Side-chain chemistry of a minibinder against a DUF5615 protein

Target, a DUF5615 domain-containing protein from a Thermoproteota archaeon: MVKTKTKKAKKRYLTLFFFDRTVPRELYYSIQRRLNIMGYGAVWQPNSAIKNVRSYEKIIEYCIRRDIRVIATFDKKFEYTTADMERKIKILKLKGGRQKTINKIIGKLFQVYHALKQVES

Starting minibinder, 69 residues: HLTEEERLALAQRLLELYADEVTVSTELEEIEEALPPGSPEARAVDRMIDEADREVARLYNAFLFVGFG

Structure prediction before any mutation:
């Protein structure tokens, strides 16, 4: 039986993760594919409505408004701009070199997400 | 032959083991960063990181197979 998807019934992913422009395209799509298998979604900044936005505050506000819970970035200067943002969203700083295994990055995404859920309760 | 409930419980346990192993690998990275670069101690810790990262990959793949395979 072939499953025919309506255009409105296609969103099946819980979109928790955002990858800013510092994350290379091939790395992003490799992670996205694995997250999708698990039922989770992600946004990559170059594919989003904020592709040209540079302000950390505006990027964080965009993510919070969409219930995105983790921002992953290689940008060492990516920081919260207000004290209360840290209770709503987590920033995962990725490192070059050692960050070669996709499965380890995915594990860190979930560890950071679970830490956020602990604080929210 | 696993029931749906048993399969989900196993998948959850594998996810927990996977997360634990990522913690191990991360803590070993922190230890290595505190050692002199290129020292015998740093190289030994580096081998431990490689082993932990291979286990991370195995646990992740097992989780996917049980949970979504």
């Amino acid at each position: 039986m072939v499953k025919t998807k309506t255009k409105k019934a296609k969103k099946r992913y819980l979109t928790l993760f955002f990858f800013d422009r510092t994350v290379p395209r091939e790395l992003y799509y490799s992670i996205q594919r694995r997250l999708n298998i698990m039922g989770y979604g992600a946004v990559w900044q170059p594919n989003s409505a904020i592709k040209n936005v540079r302000s950390y505050e505006k990027i964080i506000e965009y993510c919070i408004r969409r219930d995105i819970r983790v921002i992953a970035t290689f940008d060492k200067k990516f920081e919260y701009t207000t004290a209360d943002m840290e209770r709503k969203i987590k920033i995962l700083k990725l490192k070059g070199g050692r960050q070669k295994t996709i499965n380890k990055i995915i594990g860190k995404l979930f560890q950071v997400y679970h830490a956020l859920k602990q604080v929210e309760s | 032959h696993l029931t749906e409930e048993e399969r989900l419980a196993l998948a959850q346990r594998l996810l927990e083991l996977y997360a634990d192993e990522v913690t191990v690998s991360t803590e070993l990275e922190e230890i290595e960063e505190a050692l002199p670069p290129g020292s015998p101690e740093a190289r030994a810790v580096d081998r431990m990181i490689d082993e932990a990262d291979r286990e991370v990959a195995r646990l992740y793949n097992a989780f996917l197979f049980v949970g979504f395979g």

The site is largely helical. Target Lys95, Arg98, Lys104 and Lys108 form a basic region that faces acidic side chains from both binder helices. Binder helix 1 also crosses target Gly107 and Gln111, while helix 2 passes target Asn103 and brings aromatic rings to a nonpolar patch formed by target Ile37, Met38 and Ile106.

All structures and binding outcomes here are computed rather than measured. Each mutant is made from, and compared with, the parent, meaning the best design so far.

1. Against the parent, D46R likely loses on binding. Binder Asp46 forms a salt bridge with target Arg98, and the mutant has no reliably modelled pose. Placing one arginine near another may create a repulsion that this particular parent cannot absorb.

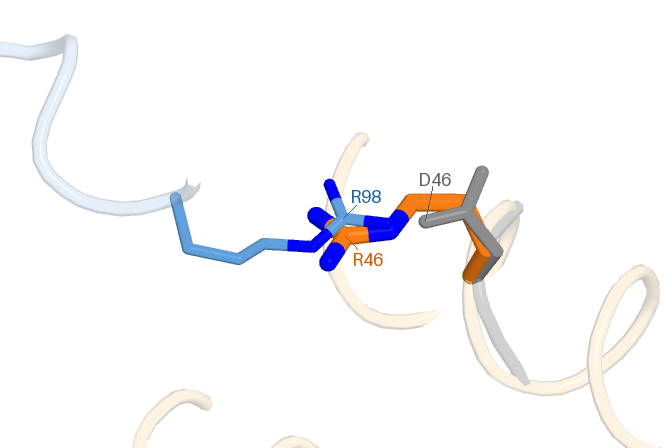
D46R overlaid on the parent's pose near target Arg98, with the old side chain gray, the new one orange and target residues blue. Dashes in these pictures mark polar contacts in a single prediction; some don't hold up in repeat predictions, and the text doesn't count them.

2. A57L appears detrimental to predicted binding. Binder Ala57 only grazes target Asn103, and with leucine the binder cannot be placed with confidence. A bulky hydrocarbon may be a poor neighbor for that polar amide, to which it offers no hydrogen bond.

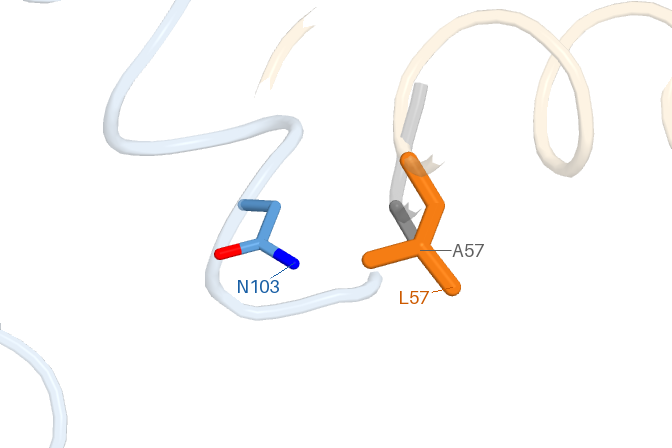
A57L beside target Asn103.

3. The predicted outcome of V22L/T26D/F63G is a loss of binding. In the parent, binder Val22 rests against target Lys104, Gly107 and Gln111, binder Thr26 brushes target Lys104 and Lys108, and binder Phe63 covers target Met38. The mutant's pose is uncertain. Glycine removes a ring and tends to destabilize helices, but no single mutation can be blamed.

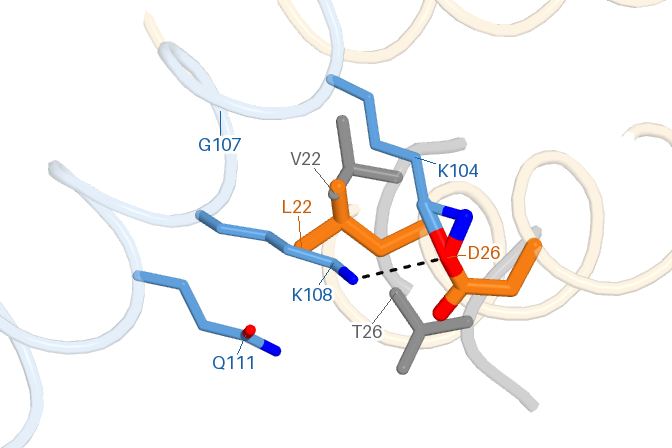
V22L and T26D with target Lys104, Gly107, Lys108 and Gln111.

4. Relative to the parent, E32Y weakens the modelled association. Binder Glu32 pairs with target Arg98, and no dependable pose emerges with tyrosine. A neutral ring presumably cannot replace the attraction between opposite charges.

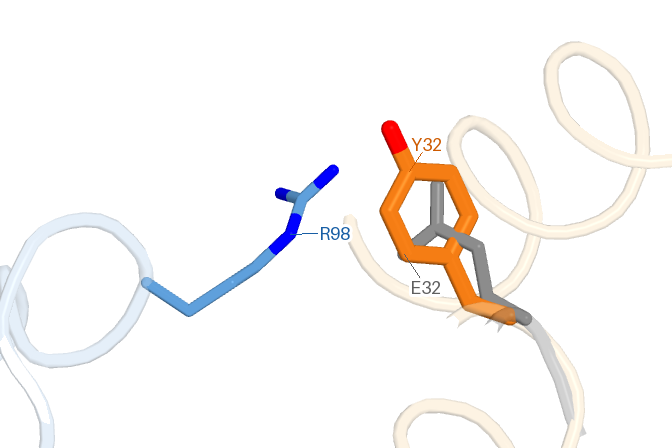
E32Y overlaid on the parent's pose near target Arg98.

5. Taken alone, the D53N mutant may well bind less tightly than the parent, according to the prediction. Binder Asp53 makes a salt bridge with target Lys104, whereas the mutant's placement is unresolved. Asparagine has nearly the same shape, which suggests that the charge is what matters.

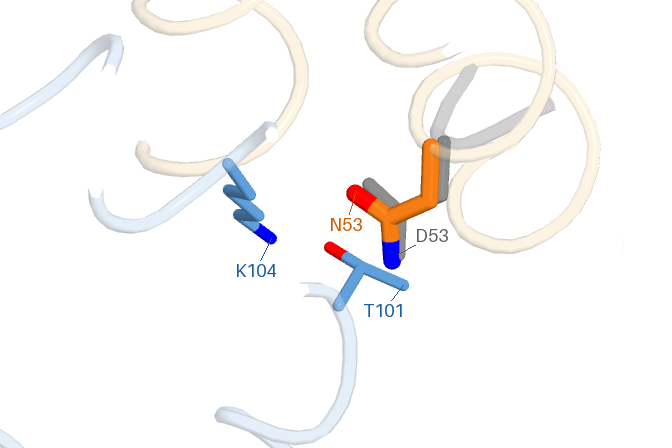
D53N overlaid on the parent's pose near target Thr101 and Lys104.

6. Against the parent, Y60F likely wins on predicted binding. Either ring at binder position 60 lies against target Arg34, Met38, Asn103 and Ile106, so the contacts alone do not explain the gain. Perhaps the tyrosine hydroxyl gives up water on binding without finding a partner. This mutant becomes the parent.

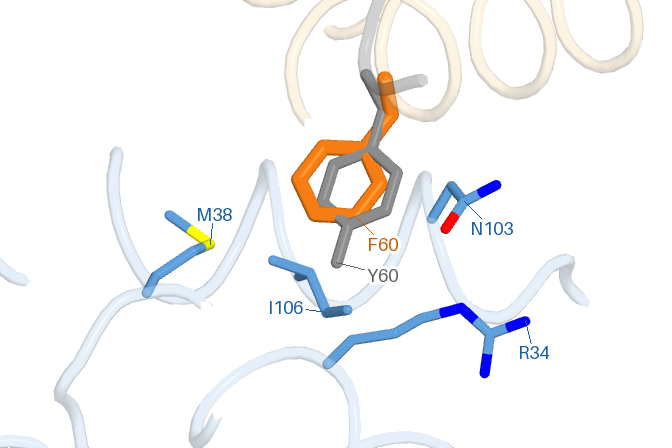
Y60F among target Arg34, Met38, Asn103 and Ile106.

7. D46S appears inconsequential for computed binding. The salt bridge from binder Asp46 to target Arg98 disappears, and serine makes no lasting contact. The bridge seems dispensable here, possibly because binder Glu32 also pairs with that arginine. The parent keeps Asp46.

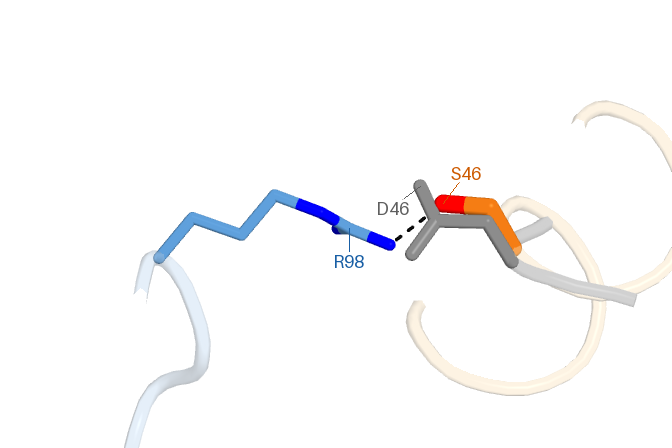
D46S near target Arg98.

8. The outcome of D53N, now on the Y60F parent, is a large predicted loss of binding. Binder Asp53 again gives up the charge that pairs with target Lys104, and again no trustworthy pose results. The gain at binder position 60 apparently cannot compensate.

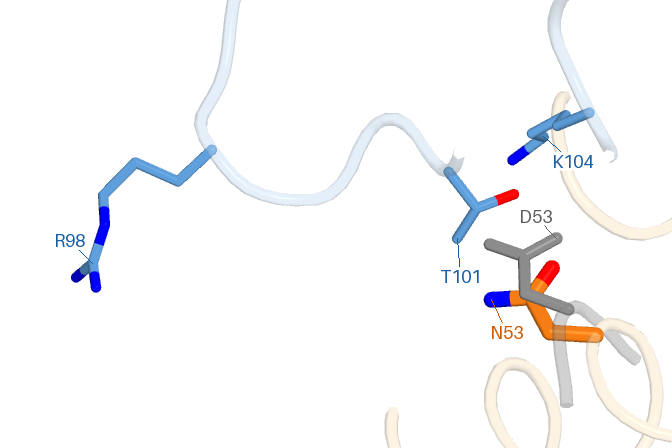
D53N with target Arg98, Thr101 and Lys104.

9. Relative to the parent, E32R/E33Q/F63L greatly weakens the predicted association. Binder Glu32 and Glu33 pair with target Arg98 and Lys95 respectively, and binder Phe63 sits on target Met38. The mutant has no clear pose. Reversing one charge and removing another plausibly suits this basic region poorly, though losing the ring may contribute.

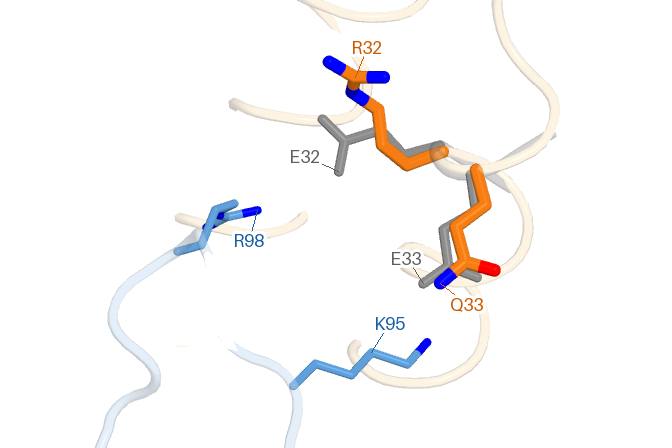
E32R and E33Q overlaid on the parent's pose near target Lys95 and Arg98.

10. Taken alone, F68L may well give looser binding than the parent in the model. Binder Phe68 lies against target Ile37 and Met38, whereas leucine holds no steady contact, and binder Leu64 loses touch with target Met38 too. The smaller side chain may lack the reach to hold this end of the helix against the patch.

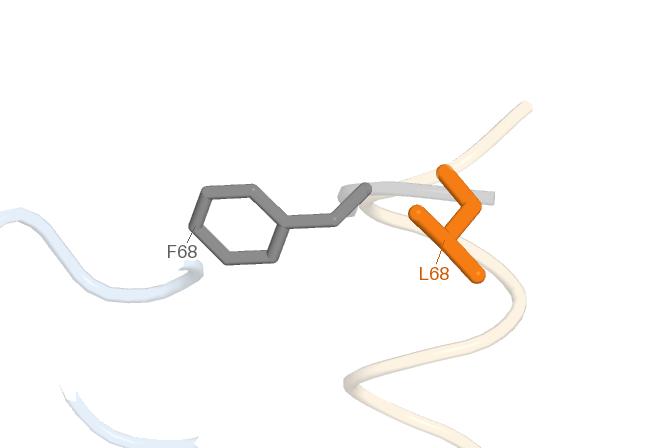
F68L with the parent overlaid on the mutant's pose and no target residue close enough to draw.

11. Against the parent, T26D likely loses on modelled binding. In this parent, binder Thr26 leans on target Lys108, and the mutant cannot be positioned reliably. An acid near lysine looks attractive, but lysine also has a long hydrocarbon stem, which threonine's methyl group may suit better.

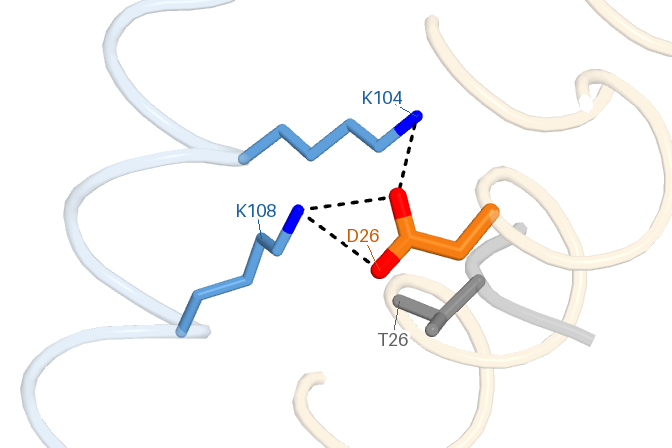
T26D beside target Lys104 and Lys108.

12. D53H appears strongly detrimental to predicted binding. Histidine is bulkier than binder Asp53 and cannot reproduce its salt bridge with target Lys104, and the pose becomes uncertain. Together with D53N, this points to a need for negative charge here.

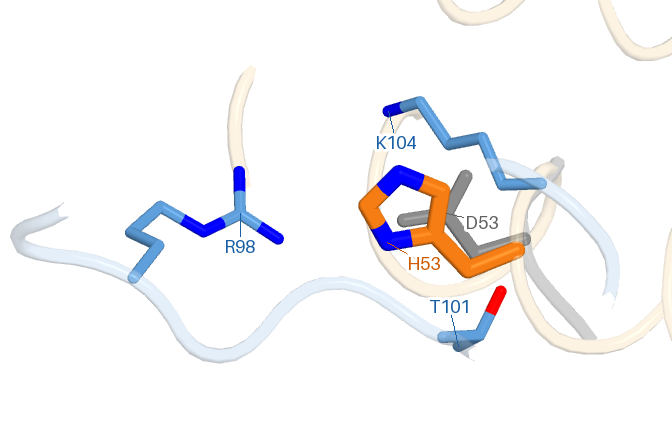
D53H overlaid on the parent's pose near target Arg98, Thr101 and Lys104.

13. The outcome of A57D is a large gain in predicted binding. Where binder Ala57 scarcely reaches target Asn103, aspartate forms a hydrogen bond with it. Leucine fares worse than alanine at this position, so the benefit probably comes from polar pairing rather than added size. A57D is carried forward.

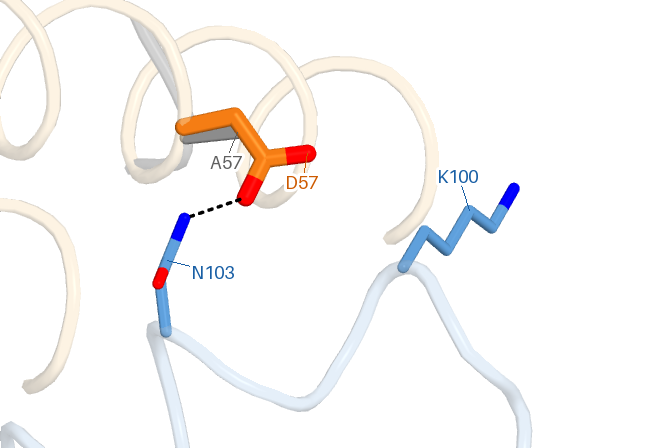
A57D with target Lys100 and Asn103.

14. Relative to the parent, A19L strengthens the computed association. Binder residue 19 keeps its backbone hydrogen bond to target Gln111, and leucine adds packing against target Gly107. Glycine leaves an open spot on a helix surface, which the longer side chain plausibly fills. A19L joins the parent.

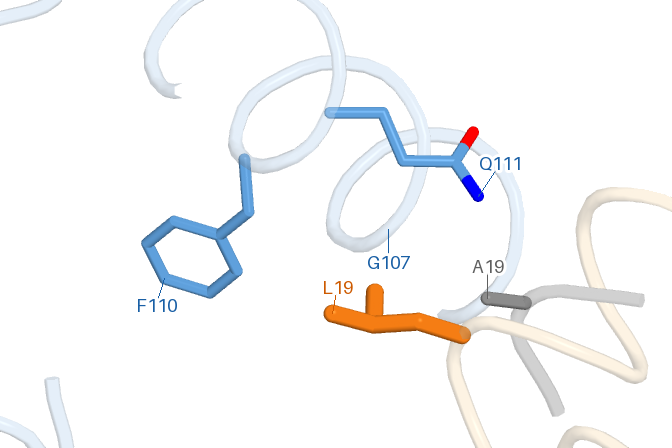
A19L with target Gly107, Phe110 and Gln111.

15. Taken alone, D46R may well leave predicted binding as tight as that of the present parent. Binder Arg46 makes no persistent contact, and target Arg98 loses its salt bridges to both binder Asp46 and Glu32. The same mutation hurts the starting design, so the improved interface elsewhere may now buffer it. The parent is unchanged.

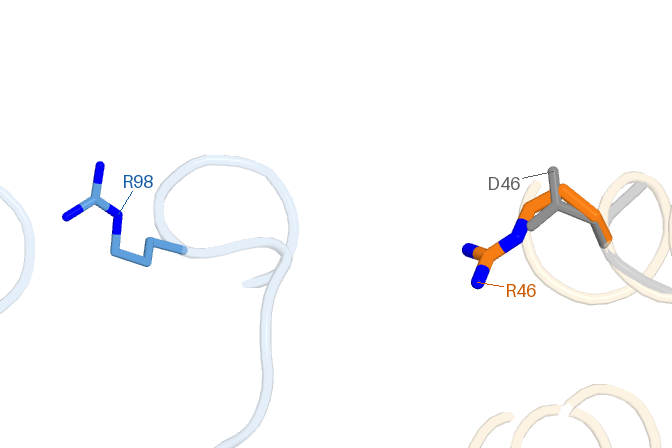
D46R near target Arg98.

16. Against the parent, L15F/Y18F/E29D likely wins on computed binding. Binder residue 15 moves from target Met1 and Val2 to target Met38 and Phe110. Binder residue 18 gives up hydrogen bonds to the backbone of target Asn103 and Gly107, but now packs against the asparagine as well as the glycine. Binder Asp29 keeps the salt bridge to target Lys104 but not to Lys108, and binder Leu64 leaves target Met38. Better nonpolar packing may outweigh these losses, although the mutations' effects cannot be separated. All three are carried forward.

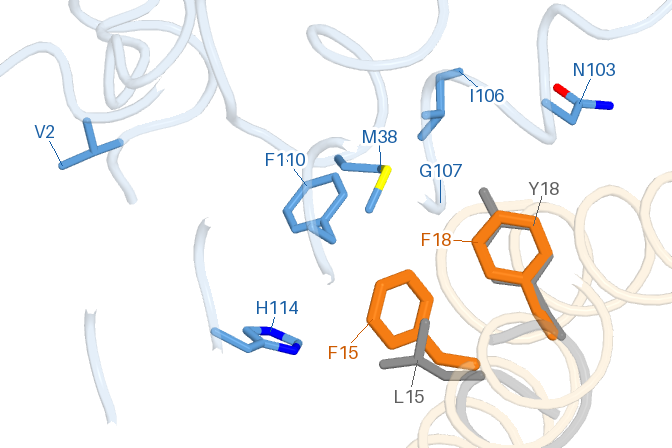
L15F and Y18F among target residues including Met38, Asn103, Gly107 and Phe110.

17. V56I appears inconsequential for predicted binding. Both side chains at binder position 56 rest on target Asn103 and Lys104, and binder Asp53 gains a contact with target Thr101. The extra carbon seems to fit without adding much, so the parent keeps Val56.

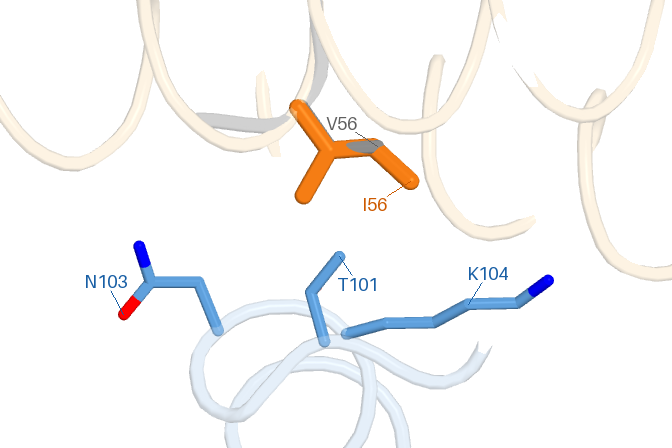
V56I with target Thr101, Asn103 and Lys104.

The best design overall is mutant 16, which carries L15F/Y18F/A19L/E29D/A57D/Y60F and is predicted to bind far better than the start.

Final sequence: HLTEEERLALAQRLFELFLDEVTVSTELDEIEEALPPGSPEARAVDRMIDEADREVDRLFNAFLFVGFG

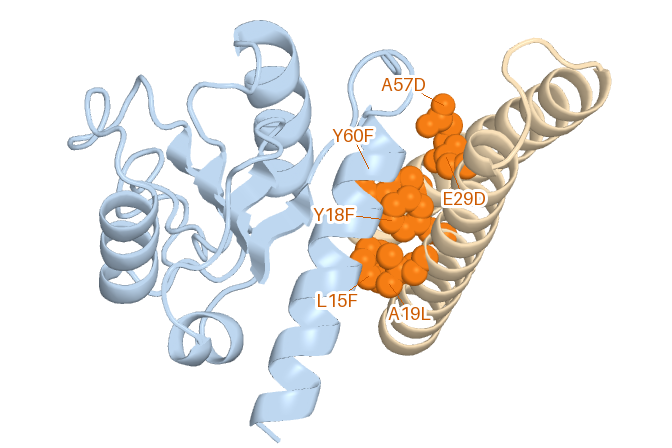
The final complex, with the target pale blue, the binder pale orange and side chains that differ from the start as orange spheres.

Against this target, the predictions favor a binder with precisely placed acids on helix 2: Asp53 for target Lys104 and Asp57 for target Asn103. On helix 1, binder Asp29, Glu32 and Glu33 meet target Lys104, Arg98 and Lys95 respectively, though their individual worth is less certain. Binder position 46 is more forgiving, at least in the improved parents.

The predictions also favor nonpolar packing beside these charges, with binder Phe60 and Phe68 on the patch around target Met38 and binder Leu19 over target Gly107. Binder Phe15, Phe18, Val22 and Phe63 extend this surface, but their support comes only from combined mutations. The changes to avoid in the binder are removing the charge at 53, placing leucine at 57 or 68, restoring the hydroxyl at 60, trading Glu32 for tyrosine, and replacing Thr26 with aspartate merely because a lysine is near.